The binder covers a patch of helix, strand and loops on a THUMP domain-containing protein from Candidatus Muproteobacteria. The surface mixes nonpolar side chains with polar and charged ones. All structures and binding effects described here come from computation, not measurement.

The target, possibly one domain of the full protein: MDIIVSYSWNHFSPARREALHVLKEFGDPGATMEKTAVAGIAVVHTGLDSRDVIRRCRERARTGPQFQFAVKWVPVDYWCATDLDAVRKVIQEQLKPRINADETWGMKVHKRRWQRYHTSEIVAHLAAGMDRKVNLDQPDWILWVDVVGADTALALLRPDEIFSLEPAHT

The starting design, an 81-residue minibinder: MKSLKEFLKKFDDKVKSFEKRRKKSKKSSEEKEKIDEKIFSEMRQMLLNVNSSNPEEAEQKKANVLALLPQVIQAAEEEDQ

Modelled complex:
Amino acid sequence: MDIIVSYSWNHFSPARREALHVLKEFGDPGATMEKTAVAGIAVVHTGLDSRDVIRRCRERARTGPQFQFAVKWVPVDYWCATDLDAVRKVIQEQLKPRINADETWGMKVHKRRWQRYHTSEIVAHLAAGMDRKVNLDQPDWILWVDVVGADTALALLRPDEIFSLEPAHT
Amino acid sequence: MKSLKEFLKKFDDKVKSFEKRRKKSKKSSEEKEKIDEKIFSEMRQMLLNVNSSNPEEAEQKKANVLALLPQVIQAAEEEDQ
């Protein structure tokens, strides 16, 4: 299972040591972490359930040693080519069916340095045909879209399935 | 139950409010404005094209399209930064 981990762009080595130490504490000494085409963004490969990892990271941050370098962890459900039609296909076929008819959702797009489209174009194109109730303040689901160079990470997340040390992320 | 006319009015009012704020701030470009105008036109067409034999379902589908508009507007405002 893959998790996107954010770190300060010049601190990959200490971020990797920290993240792999934490995963070993959780019972995965064989986890790996590798850079992506985007500075400050890495991918963790773990045998653990990614949502369990997030839950345990959140608990660890409240009661134990602080995270210093690996400061944002987001599960990945799917990878696809960075192409709006390819991304929309995964959303419609794999993620939309997981949102019950009476549940609400909102989208979070991180285009990084991808300049092909304006963010409004991305949101409008990917949200077309979702046909589910939107709530931007307190959604039941966050549709996470993370453009990571040539590949895009997608996840359908509960609000508490994101780990971040930044106070502005609520 | 809300009519299609009520949904379109709410849609058009939100877009008009955004366009007024954008003109006042002067942070956008003509190209960005044309792109967003096309997007708003396409979303407005989605409201017009809602098709369901169940009146409650039709109303909910229109509400879903209308509720998406603030997210698209927020994305456009962030792009203006």

On the target, T119, S120, E121, V123, A124 and A127 form the helical face, and W105 through K108 lie in the strand. Loops supply K111, H118 and a stretch from D131 to L136. The binder meets this surface with its second and third helices. Each variant is built from the best design so far, called the reference, and compared with it.

## Variant 1: A76->L

A76, in binder helix 3, only grazes target S120. Replacing it with leucine gives a large predicted loss, and the model no longer places the binder with confidence. Leucine's shape may fit poorly beside the target helix in this design, though one substitution cannot rule out every larger residue. The starting design remains the reference.

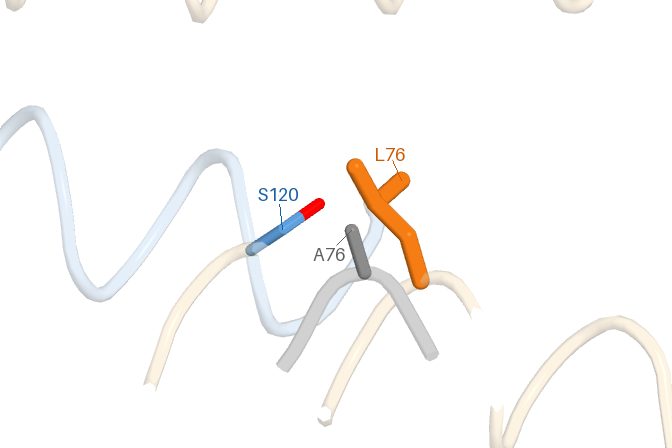
A76->L beside target S120, with the old side chain in gray, the new one in orange and the target in blue. In every panel, a dashed line is a polar contact in that particular model; the text counts only contacts that most of the models share.

## Variant 2: D36->G and K61->S

D36 in binder helix 2 hydrogen-bonds to target S120, while K61 in helix 3 lightly touches target D131. With both substituted, predicted affinity is lower and the binding position is uncertain. Glycine gives up the side-chain hydrogen bond and may loosen the helix, but its effect cannot be separated from that of the serine. Neither is kept.

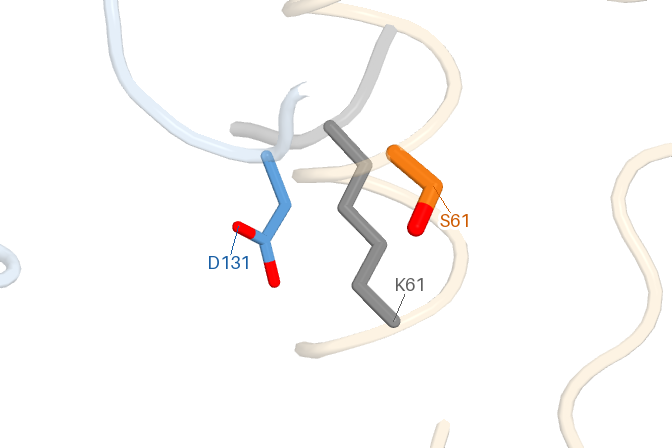
K61->S near target D131.

## Variant 3: N64->D and A76->V

Both positions lie in binder helix 3, where N64 brushes the target loop from D131 to V134 and A76 brushes target S120. This variant is much less likely to bind, by the model, and has no reliable placement. The new aspartate could repel target D131, and valine is a poorer helix former than alanine. Either or both may be responsible, and the reference stands.

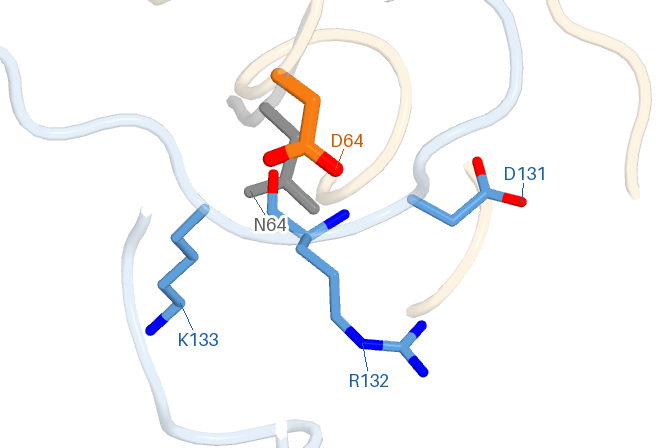
N64->D with target D131, R132 and K133.

## Variant 4: I35->K

I35 in binder helix 2 rests against target H118 and E121. Lysine here is predicted to weaken binding and is discarded. It might seem a natural partner for the glutamate, but no dependable complex emerges to show such a pairing. A branched nonpolar side chain probably covers this spot better than a flexible, charged one.

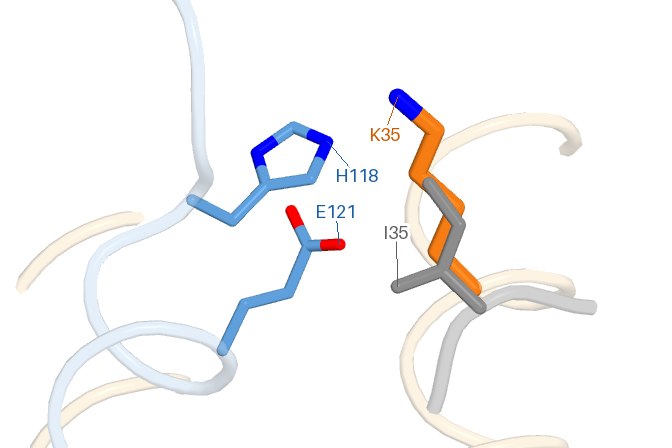
I35->K beside target H118 and E121.

## Variant 5: I39->V

One turn along binder helix 2, I39 lies against target S120 and E121. Shortening it by one carbon to valine brings a predicted gain, and this variant becomes the reference.

V39 keeps the contact with target E121, and binder M46 now reaches target A128. Binder K32, D36 and V72 lose their contacts with target H118, S120 and A124, respectively. The smaller side chain may let the helices settle differently, although the contacts alone do not explain the gain.

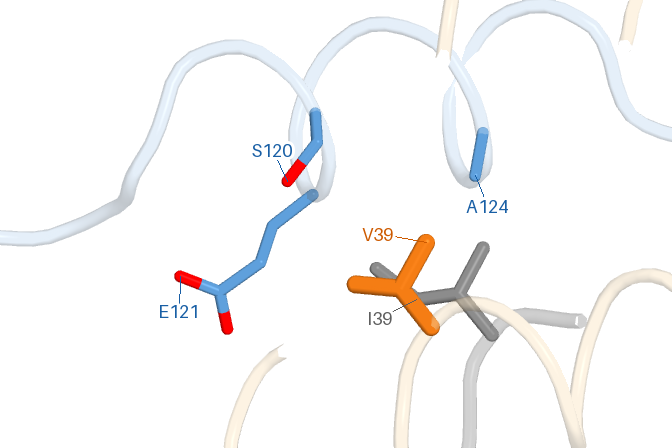
I39->V with target S120, E121 and A124.

## Variant 6: Q71->P and E79->Q

In binder helix 3, Q71 hydrogen-bonds to the backbone of target M107 and touches target V123 and L136. Binder E79 forms a salt bridge with target K111, leans on H118 and hydrogen-bonds to T119. Predicted affinity is far lower after the two substitutions, with no trustworthy binding position, so both are dropped.

Proline lacks the backbone NH that a helix uses for hydrogen bonding, and glutamine lacks the charge for a salt bridge. Either could contribute to the loss.

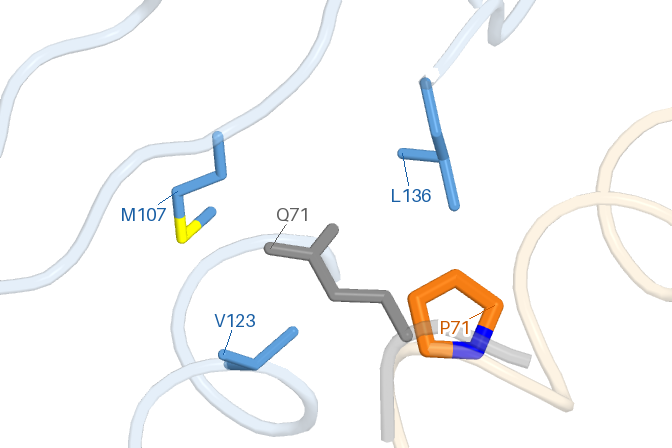
Q71->P, overlaid on the reference's pose, with target M107, V123 and L136.

## Variant 7: A67->G

The methyl group of A67, in binder helix 3, sits against target V134. Removing it is predicted to strengthen binding greatly, and G67 is carried forward.

Glycine itself hardly touches target V134, but its neighbors make new contacts. Binder N64 hydrogen-bonds to target D131, binder L68 meets target W105, and binder Q71 meets target G106. Binder Q60 leaves target K133. Glycine usually costs helix stability, but here a closer approach to the target may more than repay that cost.

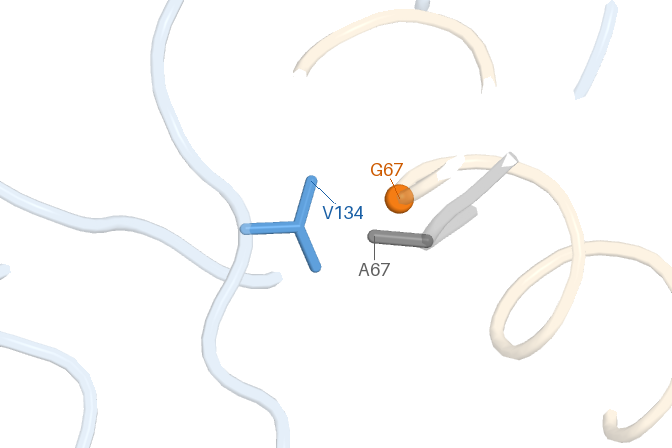
A67->G beside target V134.

## Variant 8: L68->T and Q71->L

In binder helix 3, L68 contacts target W105 and A127. Binder Q71 lies against target G106, M107, V123 and L136, with a hydrogen bond to the M107 backbone. Together the substitutions make the design more likely to bind, by the model, and both enter the reference.

T68 retains target A127, while L71 gives up the hydrogen bond and nestles among target W105, G106, V134 and L136. Binder N64 adds a hydrogen bond to the backbone of target D131, and binder P70 reaches target L136. Leucine plausibly suits this nonpolar patch, but the gain belongs to the pair.

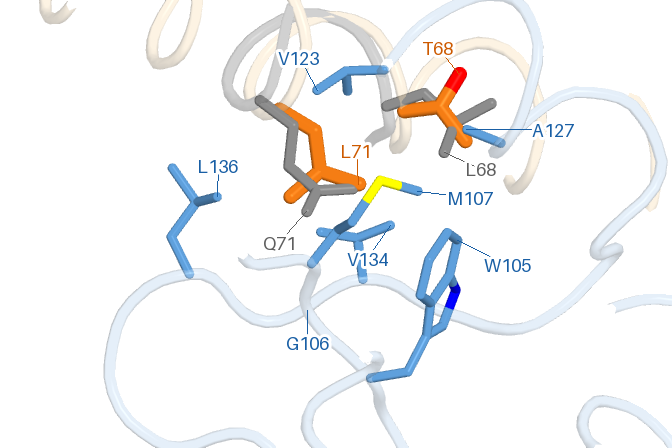
Q71->L and L68->T among target W105, G106, M107, V123, A127, V134 and L136.

## Variant 9: I35->V

Binder I35 still rests on target H118 and E121. With valine in its place, predicted affinity is about the same, and the reference keeps isoleucine.

V35 holds both contacts. Elsewhere, binder E78 gains a salt bridge with target K108, and binder E79 loses touch with target H118. Set beside the lysine result, this suggests that nonpolar character matters more at position 35 than exact size.

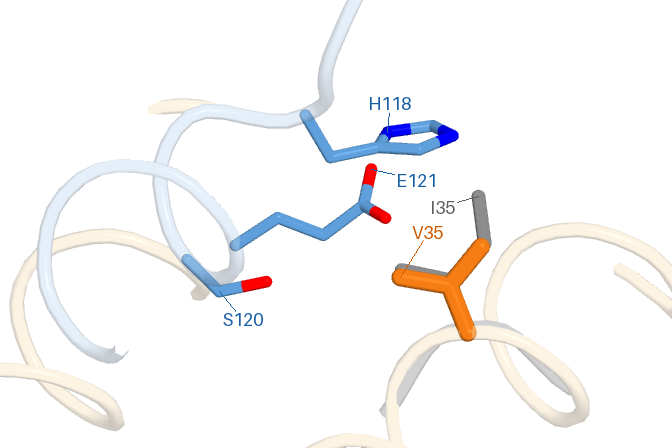
I35->V with target H118, S120 and E121.

## Variant 10: K27->A

K27 sits in a binder loop and has no lasting contact with the target. Alanine leaves predicted binding essentially unchanged and is not adopted. It also makes no steady contact, which probably explains the result. Target H118 merely trades its contact with binder E79 for one with binder K32.

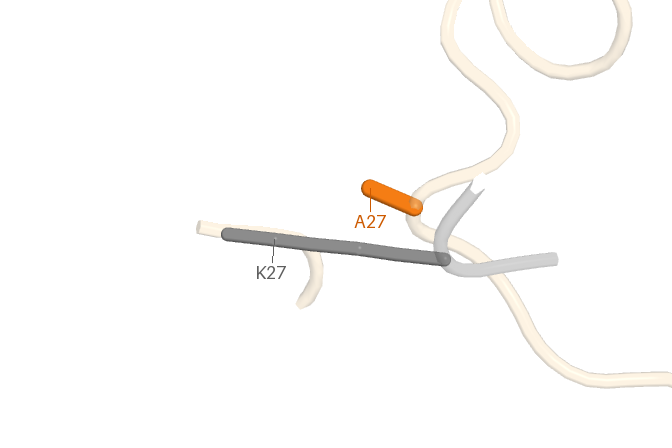
K27->A, with no target residue near enough to show.

## Variant 11: T68->Y and E79->D

Binder T68 touches target A127, and binder E79 engages target K111, H118 and T119. Substituting both yields neither a clear predicted gain nor a loss, so the reference stays.

Y68 adds contact with target W105 and a hydrogen bond to the backbone of target D131. D79 loses the salt bridge to target K111 but adds a hydrogen bond to the backbone of target S120. Binder E78 pairs with target K108, while binder N64 loses a hydrogen bond to target D131. These exchanges may roughly cancel.

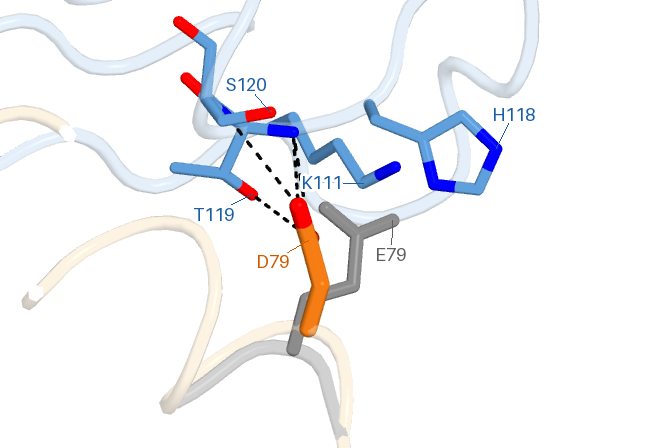
E79->D with target K111, H118, T119 and S120.

## Variant 12: V72->I and E79->D

V72 in binder helix 3 covers target S120, V123 and A124, while binder E79 again starts out against target K111, H118 and T119. By the model, the variant is about as likely to bind as the reference, and it is set aside.

I72 touches target V123 and A124 but not S120. This time D79 keeps the salt bridge while hydrogen-bonding to target T119 and the S120 backbone. Both sites appear to tolerate a close chemical relative, at least in combination.

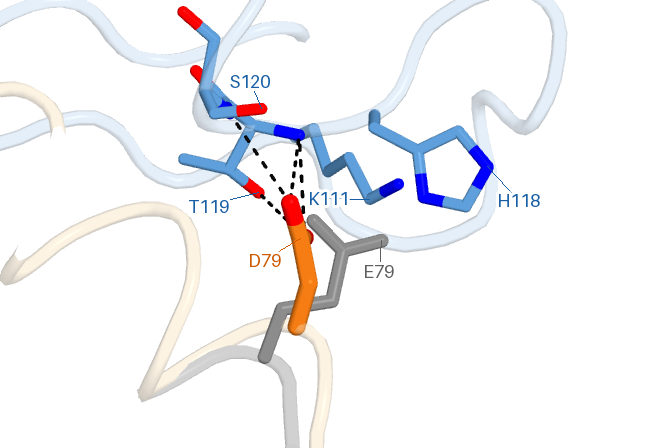
E79->D in this variant, beside target K111, H118, T119 and S120.

## Variant 13: G67->L and A76->Q

These two small residues of binder helix 3 make only glancing contacts, G67 with target V134 and A76 with target S120. Enlarging both is predicted to weaken binding sharply, and neither substitution is kept.

L67 meets target K133 and Q76 meets target S120. Binder K32 gains target H118, but binder V72 loses target V123. Bulk at position 67 may hold the helix away from the surface, which would fit the earlier glycine result, though the glutamine may share the blame.

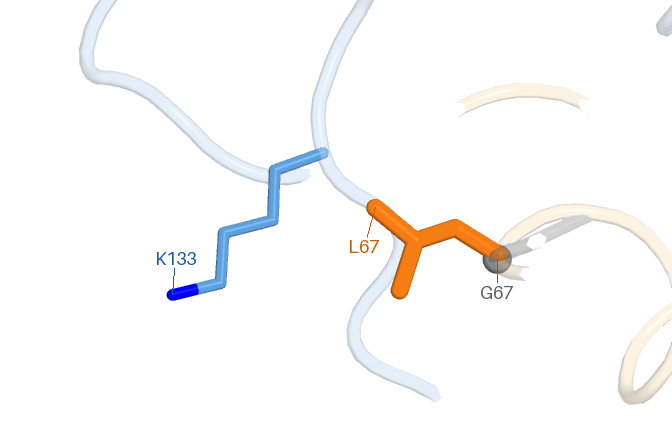
G67->L beside target K133.

## Variant 14: A75->R

A75 in binder helix 3 is tucked against target T119 and V123. Arginine produces a large predicted loss and leaves the binder's placement unresolved. A long, charged side chain probably cannot fit where a methyl group already meets the target helix. Alanine stays.

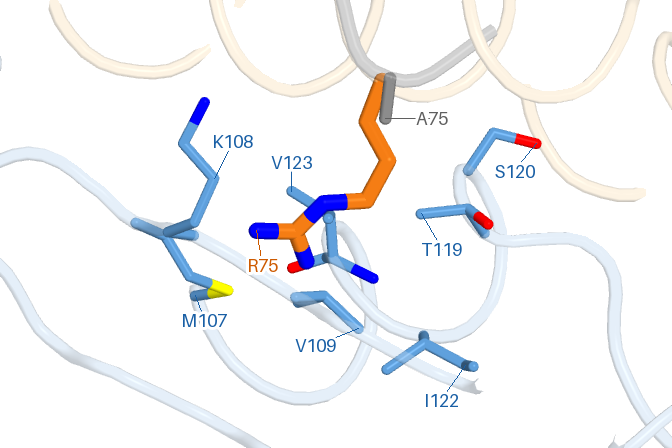
A75->R, overlaid on the reference's pose, among target residues including M107, K108, T119, S120 and V123.

## Variant 15: T68->V and P70->L

In binder helix 3, T68 contacts target A127 and P70 contacts target L136. Predicted affinity holds roughly level with valine and leucine, and the reference is retained.

Each new residue keeps its predecessor's partner. Binder K32, V39 and L71 gain contacts with target H118, S120 and M107, respectively. However, binder M46 leaves target A128, and binder N64 loses its hydrogen bonds to target D131. The added packing may simply offset what is lost.

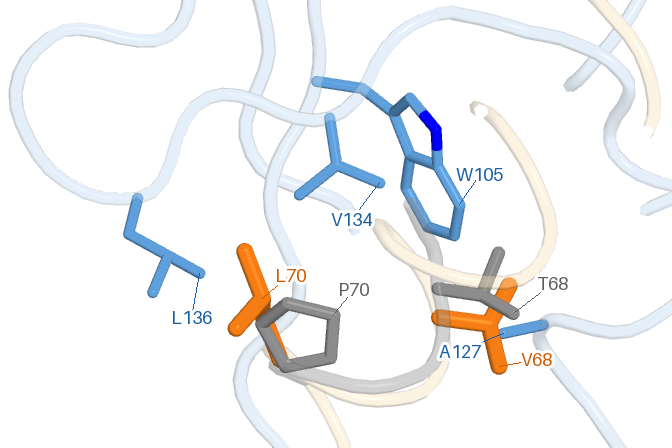
T68->V and P70->L with target W105, A127, V134 and L136.

## Variant 16: K61->F

In the current reference, K61 of binder helix 3 forms a salt bridge with target D131. Phenylalanine makes the design less likely to bind, by the model, so lysine stays.

The ring finds no steady partner. Binder K32 and V39 pick up target H118 and S120, while binder V72 loses target V123. Losing the charge pair is the likeliest cause of the decline.

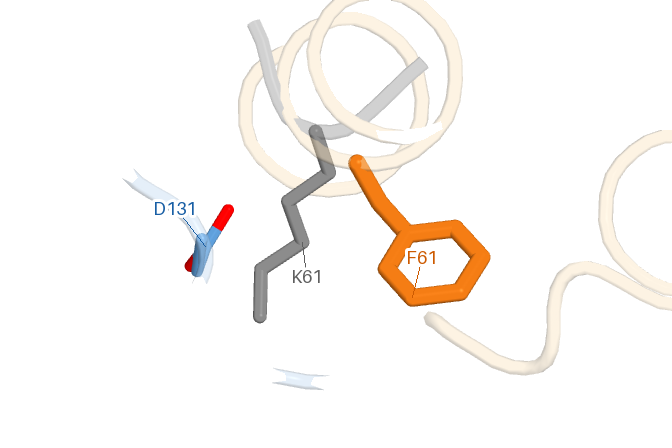
K61->F near target D131.

## Variant 17: E33->D and A76->I

E33 in binder helix 2 has no consistent target contact, and A76 in helix 3 just reaches target S120. Predicted affinity is higher with the two substitutions, and both are carried forward.

D33 still lacks a steady partner, whereas I76 now presses against target S120, as does binder V39. Binder E78 forms a salt bridge with target K108. Binder A75 loses target T119 and V123, and binder E79 loses target H118.

Isoleucine may improve the fit around target S120, but its effect is not isolated. Leucine, valine and glutamine at position 76 all accompany large predicted losses in other sequence backgrounds, so the result probably depends on both side-chain shape and the surrounding residues.

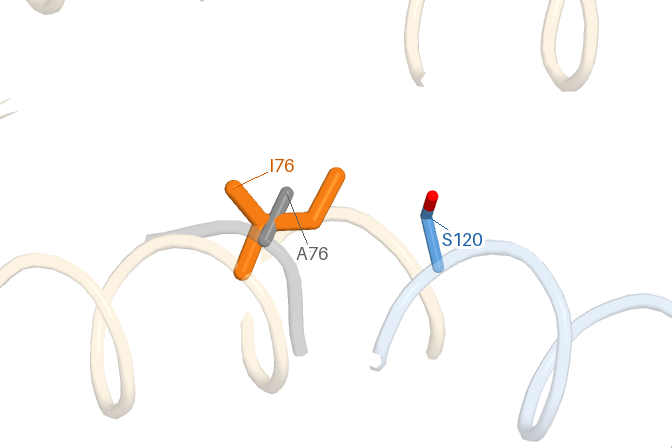
A76->I beside target S120.

## The resulting design

Variant 17 is the best design overall. It carries E33->D, I39->V, A67->G, L68->T, Q71->L and A76->I, with a confidently modelled interface and a large predicted gain over the start.

Its sequence: MKSLKEFLKKFDDKVKSFEKRRKKSKKSSEEKDKIDEKVFSEMRQMLLNVNSSNPEEAEQKKANVLGTLPLVIQAIEEEDQ

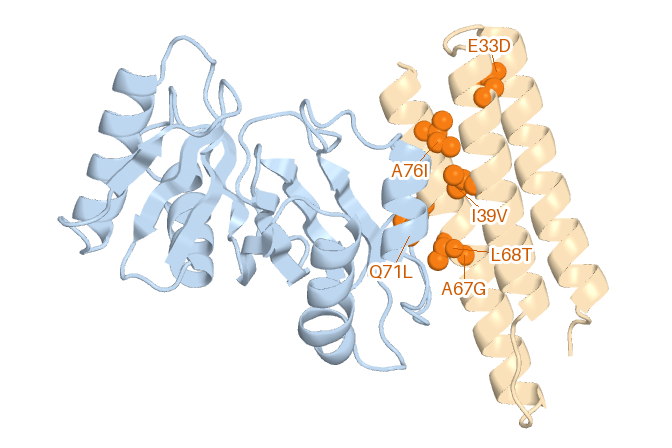
The whole final complex, with the target in pale blue, the binder in pale orange and the side chains that differ from the start as orange spheres.

## What this target wants from a binder

The predictions favor a close-fitting, mostly nonpolar face on binder helix 3. Glycine at 67 gives the clearest gain from a single substitution. Leucine at 71, introduced with threonine at 68, covers the target patch of W105, G106, V134 and L136. Binder position 68 appears tolerant, 72 suits valine or isoleucine, and 75 favors alanine over arginine. On binder helix 2, the model favors isoleucine or valine at 35 and valine at 39, against target H118, S120 and E121.

Polar partners surround this core in the modelled complex. Binder K61 and N64 meet target D131, binder D36 hydrogen-bonds to target S120, and binder E78 and E79 pair with target K108 and K111. Aspartate also seems acceptable at 79.

The predictions disfavor lysine at binder position 35, phenylalanine at 61 and arginine at 75. Bulk at 67, proline at 71, glycine at 36, an acid at 64 and loss of charge at 79 are also suspect, although each appears only alongside another substitution. Position 76 calls for care, since isoleucine is favored there only as part of a pair in an already reshaped interface.